# Design review: a minibinder for a bacterial cytoplasmic protein

Target, a bacterial cytoplasmic protein: MGIKELLPIGSVVLLEGGEKKLMIFGIKQTADDVEYDYIGVIYPEGNLGNDQGQFFFQHEDIKEVIFKGYEDDERENFIGRLADFYAKQG

Starting binder: MSLERRIRRELRRFQRAARRIADYIDRYYEKGGPMSEAERAQFRFYLFRLEFHIARLARLKAETSDEDLRAKLQRQLRARLRLKEIVREILDQ

Co-folded model of the target and the binder:
């Protein structure tokens, strides 16, 4: 899956096996040397102070996109630069 | 990093999370008394996290043909199912 196909932050999704929604607040995040497509917070509670409400997951973990987050030119420029960075990495 | 190595690292993350849940359960029982609203909310959150772990562990098991790793994933899956049942029983009180 290409970088430009990643969901924008602010997207609300439902993961396989779970009944709770998550809101995406970061992309291409690393935890313990494993890179994940997304980091999300539990919806509607949000950040619970530390990492308790946070979930690292891959795009393939998503069962349903409930709401696609906000997109504008600023976001498009960012995702383009990120895609260029990953293209140079390998 | 190989698929199996990535799976093993993800297992370590899941194991740390599971230990936190187990420790919280122990502290809850040690405290005694009725479940507070904050405790109920925390147990509901842990129930969801365990459900996510179970689904993810099942997927990881399906992705590898390494028999030792598959056995390890199955044991972890069973452990999470048991922990989930404990949390469900607490919430049903």
């Amino acid at each position: 899956m290409g970088i430009k196909e990643l969901l924008p932050i602010g997207s609300v999704v439902l993961l396989e096996g779970g009944e709770k929604k998550l809101m995406i607040f970061g992309i291409k995040q690393t935890a313990d040397d494993v890179e994940y497509d997304y980091i999300g917070v539990i919806y509607p509670e949000g950040n619970l102070g530390n990492d308790q409400g946070q979930f690292f997951f891959q795009h393939e973990d998503i069962k349903e996109v409930i709401f696609k987050g906000y997109e504008d030119d600023e976001r498009e420029n960012f995702i383009g630069r990120l895609a260029d960075f990953y293209a140079k990495q390998g | 990093m190989s698929l199996e190595r990535r799976i093993r690292r993800e297992l370590r993350r899941f194991q740390r999370a599971a230990r936190r849940i187990a420790d919280y359960i122990d502290r809850y029982y040690e405290k005694g008394g009725p479940m507070s609203e904050a405790e109920r909310a925390q147990f509901r959150f842990y129930l969801f996290r365990l459900e996510f772990h179970i689904a993810r562990l099942a997927r990881l098991k399906a992705e590898t043909s390494d028999e030792d790793l598959r056995a390890k994933l199955q044991r972890q899956l069973r452990a999470r199912l048991r922990l989930k049942e404990i949390v469900r029983e607490i919430l049903d009180q």

All structures and binding effects described here were predicted by computer, and none was measured at the bench.

## The contacts along helices 1 and 2

The first mutant changed binder Arg16 to Leu and Glu51 to Ser. Arg16 had formed a salt bridge with target Asp32, while Glu51 had only grazed target Gly17 and Glu19. Predicted binding was about the same, and the starting sequence remained the working design. Neither new residue held a steady contact, and binder Arg13 also lost its bridge to Asp32. Binder Arg6 came to rest on target Val34, perhaps compensating.

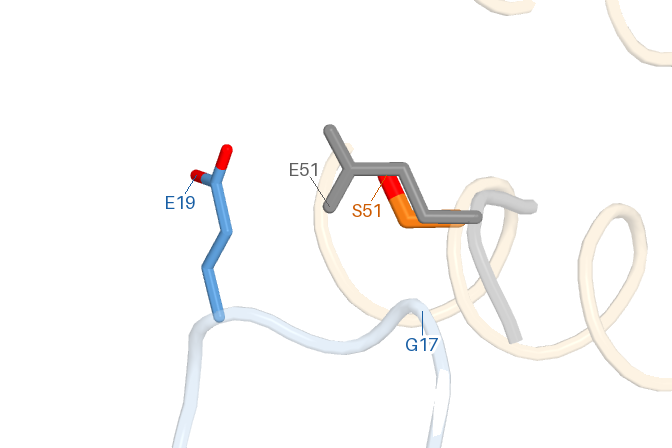
Glu51 to Ser near target Gly17 and Glu19, with the old side chain gray, the new one orange and target residues blue. Only one of the repeated predictions is pictured each time, with dashes for its possible hydrogen bonds; the text counts only contacts that most of the models share.

Phe45 to Gly was paired with Arg49 to Leu. The phenylalanine had lain against target Ile42, Leu48, Gln52, Gly53 and Phe55; the arginine had hydrogen-bonded to the target backbone at Gln52 and Gln54 and leaned on Phe55. The calculation disfavored the pair and could not place the binder reliably. Lost packing, lost hydrogen bonds or a helix loosened by glycine could each have been responsible.

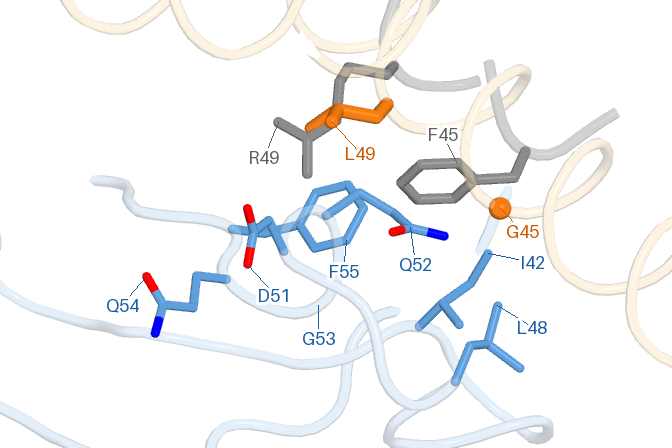
Phe45 to Gly and Arg49 to Leu beside target Ile42, Leu48, Gln52, Gln54 and Phe55.

Another mutant combined Arg6 to Lys, Glu10 to Pro, Arg13 to Gln and Phe48 to Lys. On the target, Arg6 had brushed Val34, Glu10 had rested on Tyr36, and Arg13 had contacted Ala31 and bridged to Asp32. Phe48 had nestled among target Gly18, Lys20, Leu22, Ile42 and Phe55. Predicted binding was weaker, with no dependable pose. A helix-breaking proline and a charge in a largely nonpolar site were both plausible causes.

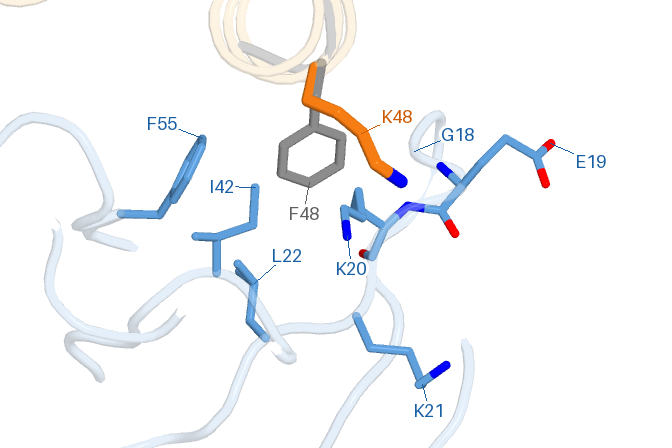
Phe48 to Lys, overlaid on the earlier pose, with target Lys20, Leu22, Ile42 and Phe55.

Arg13 to Tyr and Phe48 to Trp altered the same contacts with target Asp32 and the Leu22 patch. This mutant was disfavored, and its docking was uncertain. Tyrosine could not supply a salt bridge, and tryptophan may have been too bulky, but their effects were not separated.

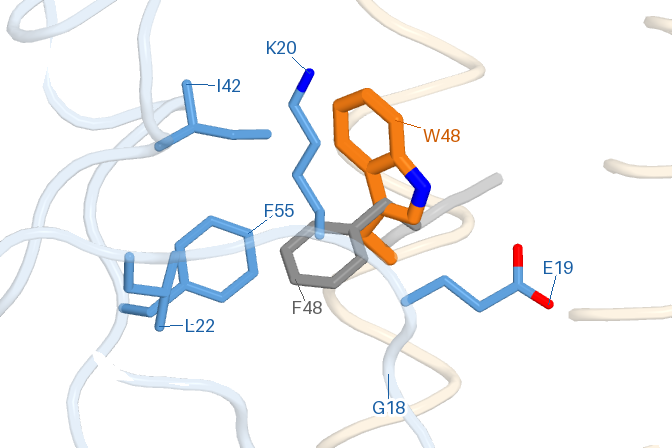
Phe48 to Trp among target Gly18, Lys20, Leu22, Ile42 and Phe55.

## Helix 3 and the charged margins

Glu67 to Gly replaced a helix 3 residue that had no stable target contact. Predicted binding was essentially unchanged, so the working design stayed. The glycine made no contact either. Elsewhere, binder Gln42 and Tyr46 gained hydrogen bonds to target Gln52, and binder Arg59 shifted its packing from target Asp61 to Glu60, without net benefit.

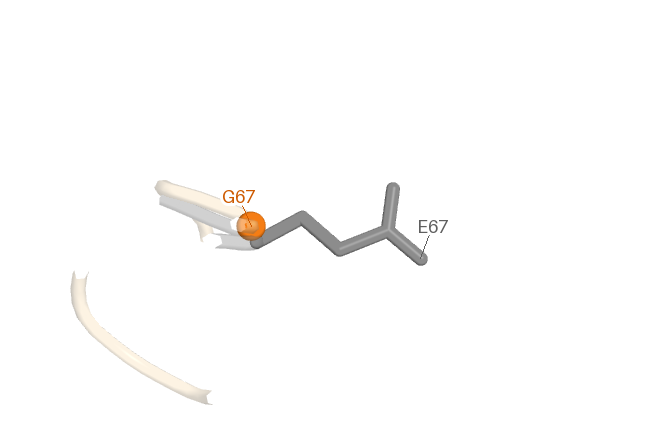
Glu67 to Gly, with no target residue near enough to draw.

Arg5 to Glu, Arg9 to Ala, Phe45 to Tyr and Glu63 to Lys came together. Arg5 had made no lasting contact, while Arg9 had packed against target Asp33 and Val34, forming a salt bridge with the former. Phe45 had covered the target's Ile42 and Leu48 patch, and Glu63 had sat near the like charge of target Glu60. The calculation favored this mutant, which became the working design. Glu5 stayed clear of the target, Ala9 skimmed Asp32 and Val34, Tyr45 packed only on Leu48, and Lys63 bridged to Glu60. Turning repulsion into attraction was a likely contributor, though it was not tested alone.

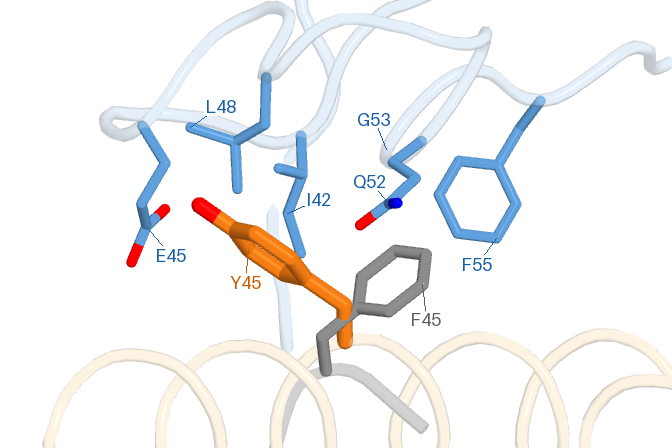
Phe45 to Tyr beside target Ile42, Leu48, Gln52 and Phe55.

Glu10 to Asp shortened a side chain that now both packed against and hydrogen-bonded to target Tyr36. Predicted binding weakened. Asp10 kept both interactions, so local contacts did not explain the result. Other binder residues rearranged: Tyr45, Ala55 and Arg59 gained contacts, while Arg13, Phe52 and Arg56 lost some. Aspartate's shorter reach or poorer fit to a helix may have mattered.

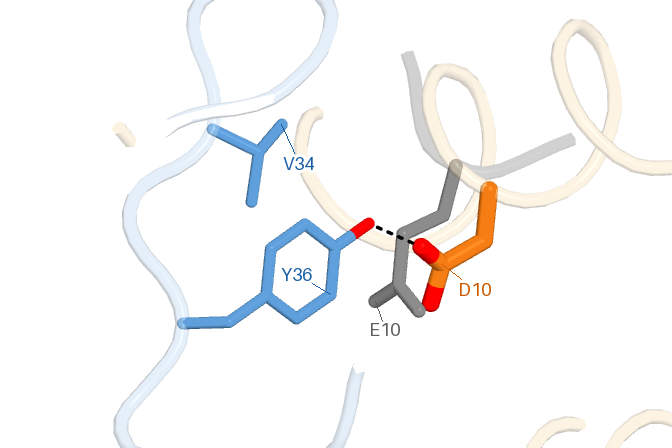
Glu10 to Asp next to target Val34 and Tyr36.

Arg59 to Phe replaced a residue that had bridged to target Asp61, packed on Glu60 and hydrogen-bonded to its backbone. Predicted binding was far weaker, and no trustworthy pose emerged. Phenylalanine offered neither charge nor a hydrogen-bond donor, which probably made it a poor partner for this acidic spot.

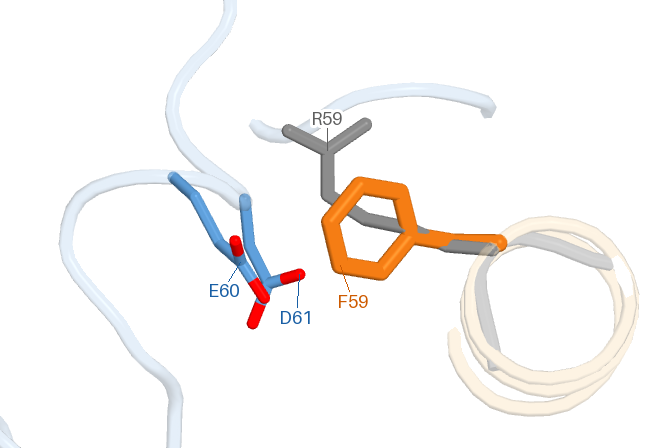
Arg59 to Phe, overlaid on the earlier pose, with target Glu60 and Asp61.

## The central patch and the Tyr36 edge

Phe52 to Lys altered the binder's contact with target Leu15, Phe55 and Phe57. The substitution was disfavored by the calculation, leaving the binder's placement in doubt. Burying a charge against these hydrophobic side chains was probably costly.

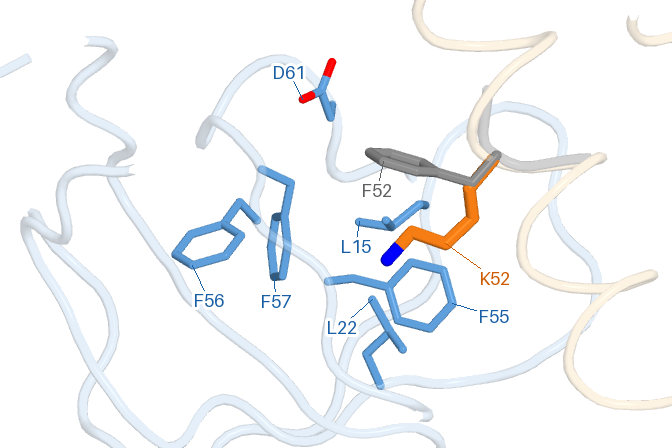
Phe52 to Lys, overlaid on the earlier pose, with target Leu15, Phe55 and Phe57.

One mutant joined Arg13 to His, Phe48 to Trp, Arg49 to Ile and Glu51 to Lys. Arg13 had engaged target Ala31, Asp32 and Tyr36, and Phe48 the Leu22 patch. Arg49 had bonded to the backbone of target Gln54 and touched Phe55, while Glu51 had skimmed Gly17 and Glu19. The result was weaker predicted binding and an unreliable pose. With several well-connected side chains replaced at once, no single cause could be identified.

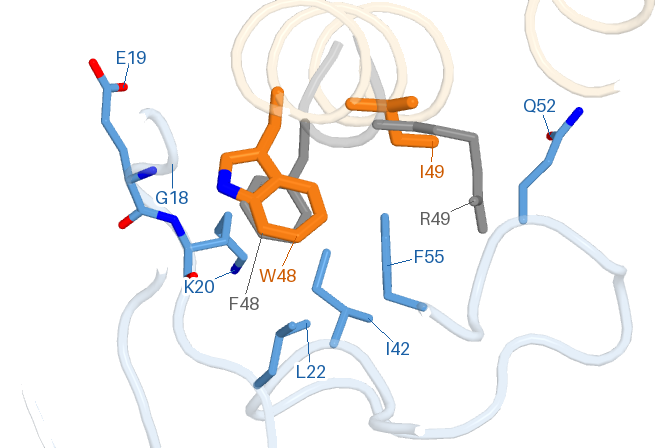
Phe48 to Trp and Arg49 to Ile near target Lys20, Leu22, Ile42, Gln52 and Phe55.

Glu10 to Asn and Arg13 to Asn changed two residues that had hydrogen-bonded to target Tyr36, with Arg13 also bridging to Asp32. The calculation disfavored them and settled on no convincing arrangement. Short, neutral asparagines may have been unable to rebuild that network.

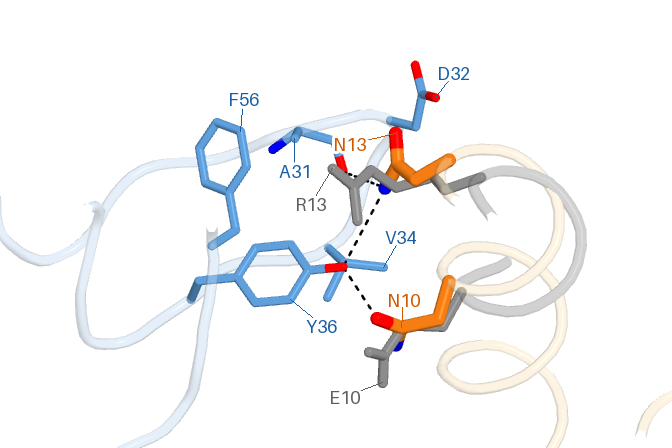
Glu10 to Asn and Arg13 to Asn facing target Ala31, Asp32 and Tyr36.

Glu51 to Gln revisited the glancing contact with target Gly17 and Glu19. Predicted binding was stronger, and the mutant became the working design. Gln51 lightly touched target Gly17, Gly18 and Glu19, while binder Phe52 lost its packing on Phe55, so the contacts explained little. Relief of repulsion from Glu19 was plausible. Serine had also removed the charge without a gain, but it was shorter and had come with Arg16 to Leu.

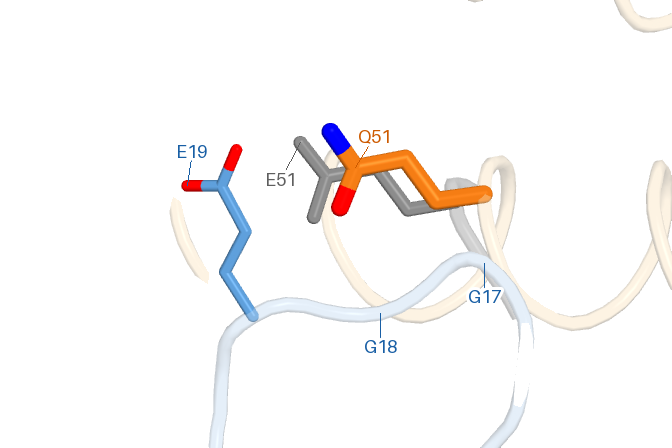
Glu51 to Gln beside target Gly17, Gly18 and Glu19.

Met1 to Arg, Arg13 to Lys, Arg20 to Phe and Tyr46 to His were made together. Met1 and Tyr46 had grazed target Asp33 and Gln52, respectively. Arg13 had held target Ala31, Asp32 and Tyr36, and Arg20 had bridged to target Asp51. This mutant was strongly disfavored. Arg1 bridged to Asp33, but Lys13 merely packed on Ala31 and Tyr36, Phe20 lay against Gln52, and His46 had no steady partner. Binder Tyr45 gained backbone hydrogen bonds to target Gln52 and Gly53, while binder Gln42 lost its bond to Gln52. The polar contacts surrendered at positions 13 and 20 may have outweighed the additions.

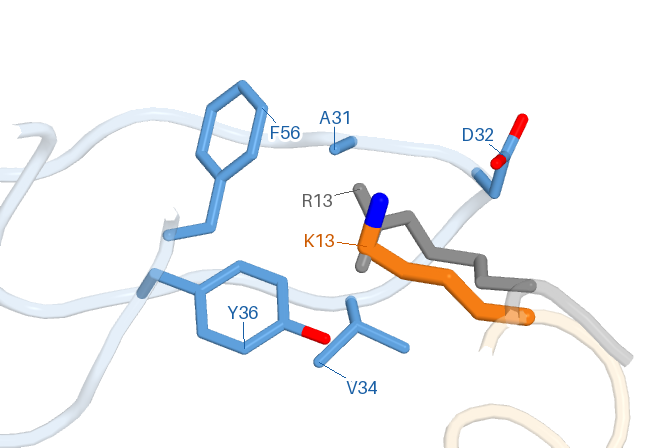
Arg13 to Lys near target Ala31, Asp32, Val34 and Tyr36.

Arg16 to Lys accompanied Phe52 to Leu. The arginine had bridged to target Asp32, and the phenylalanine had contacted target Leu15, Phe57 and Asp61. Predicted binding became far stronger, making this the working design. Lys16 preserved the bridge, Leu52 packed on Leu15 and Phe55, and binder Arg13 added contact with target Val34. Leucine may have fitted the hydrophobic surface better than a rigid ring, although neither substitution was isolated.

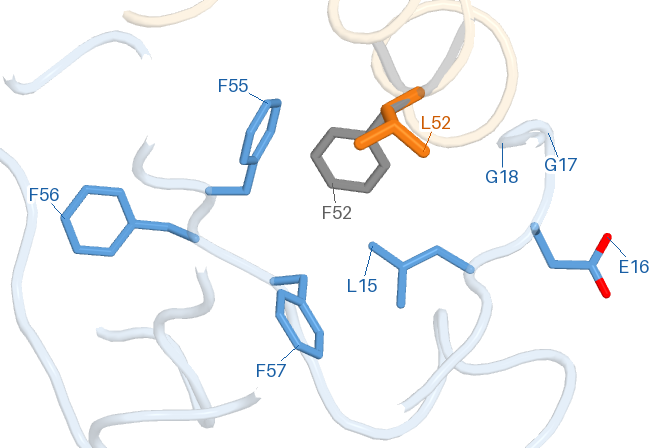
Phe52 to Leu against target Leu15, Phe55 and Phe57.

Met1 to Leu and Tyr45 to Leu followed. Met1 had brushed target Asp33, and Tyr45 had rested on target Ile42, Leu48 and Gly53. The calculation favored the pair, and both entered the working design. Leu1 made no stable contact, and Leu45 packed only on target Gln52. The contacts did not account for the gain, though it suggested that position 45 needed no aromatic ring.

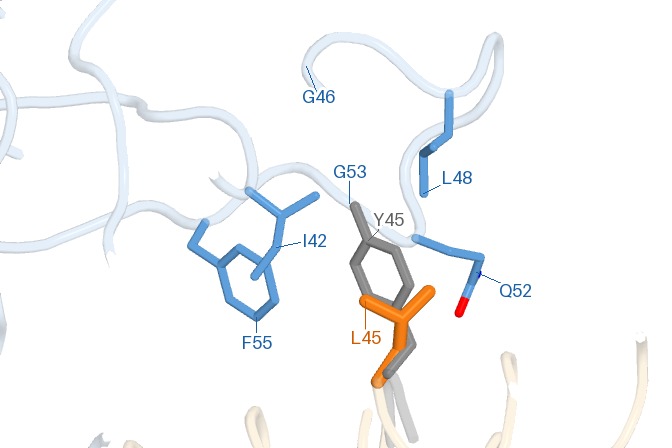
Tyr45 to Leu near target Ile42, Leu48, Gln52 and Gly53.

Arg13 to Gln was combined with Leu52 to Val. Arg13 had spanned target Ala31, Asp32, Val34 and Tyr36, while Leu52 had touched target Leu15 and Phe55. Predicted binding was weaker. Gln13 hydrogen-bonded to Tyr36 and the Ala31 backbone but lacked the salt bridge, Val52 reached only Leu15, and binder Glu10 lost its bond to Tyr36. Either the missing charge or the reduced hydrophobic reach could have contributed.

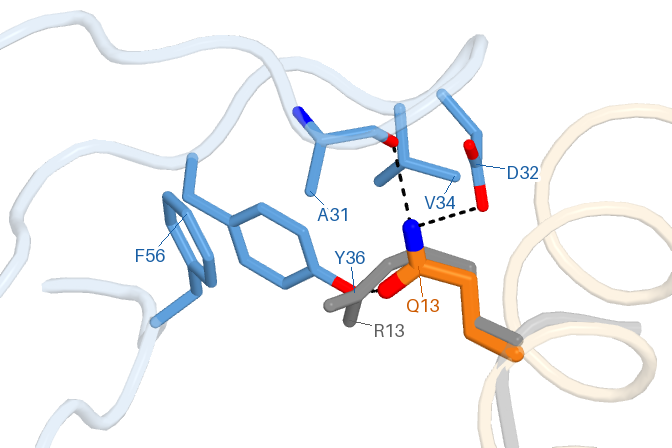
Arg13 to Gln beside target Ala31, Asp32, Val34 and Tyr36.

## The interface as a whole

The best design carried Met1 to Leu, Arg5 to Glu, Arg9 to Ala, Arg16 to Lys, Phe45 to Leu, Glu51 to Gln, Phe52 to Leu and Glu63 to Lys. Its interface was confidently modelled, and its predicted binding was far stronger than the starting binder's.

Final binder: LSLEERIRAELRRFQKAARRIADYIDRYYEKGGPMSEAERAQFRLYLFRLQLHIARLARLKAKTSDEDLRAKLQRQLRARLRLKEIVREILDQ

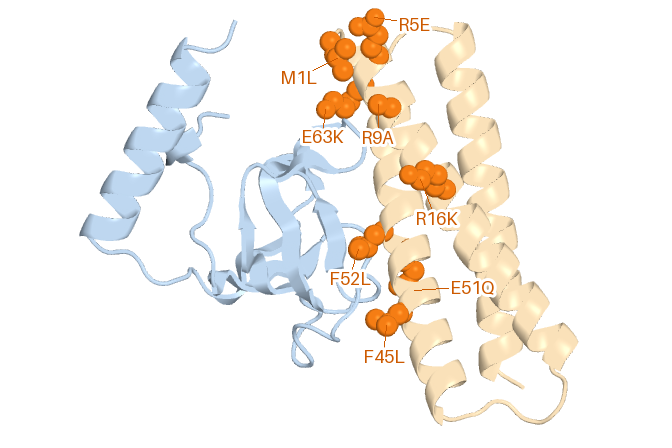
The final complex, with the target pale blue, the binder pale orange and side chains that differ from the start as orange spheres.

The predictions favored a hydrophobic center on helix 2, with binder Phe48 against target Leu22, Ile42 and Phe55, and Leu52 against Leu15 and Phe55. Beside it, binder Arg49 bonded to the target backbone, while Gln42, Leu45 and Tyr46 surrounded target Gln52. Neutral glutamine was preferred to glutamate at binder position 51.

Around that center, the calculation favored positive charges facing the target's acids: binder Arg56, Arg59 and Lys63 at Glu60 and Asp61, Arg20 at Asp51, and Arg13 at Asp32. Binder Arg13 and Glu10 also hydrogen-bonded to target Tyr36.

The clearest substitutions to avoid, each disfavored alone, were Arg59 to Phe, Phe52 to Lys and Glu10 to Asp. Every mutant that replaced Arg13, Phe48 or Arg49 was also disfavored, but always alongside other substitutions, so the case for keeping those three was less direct.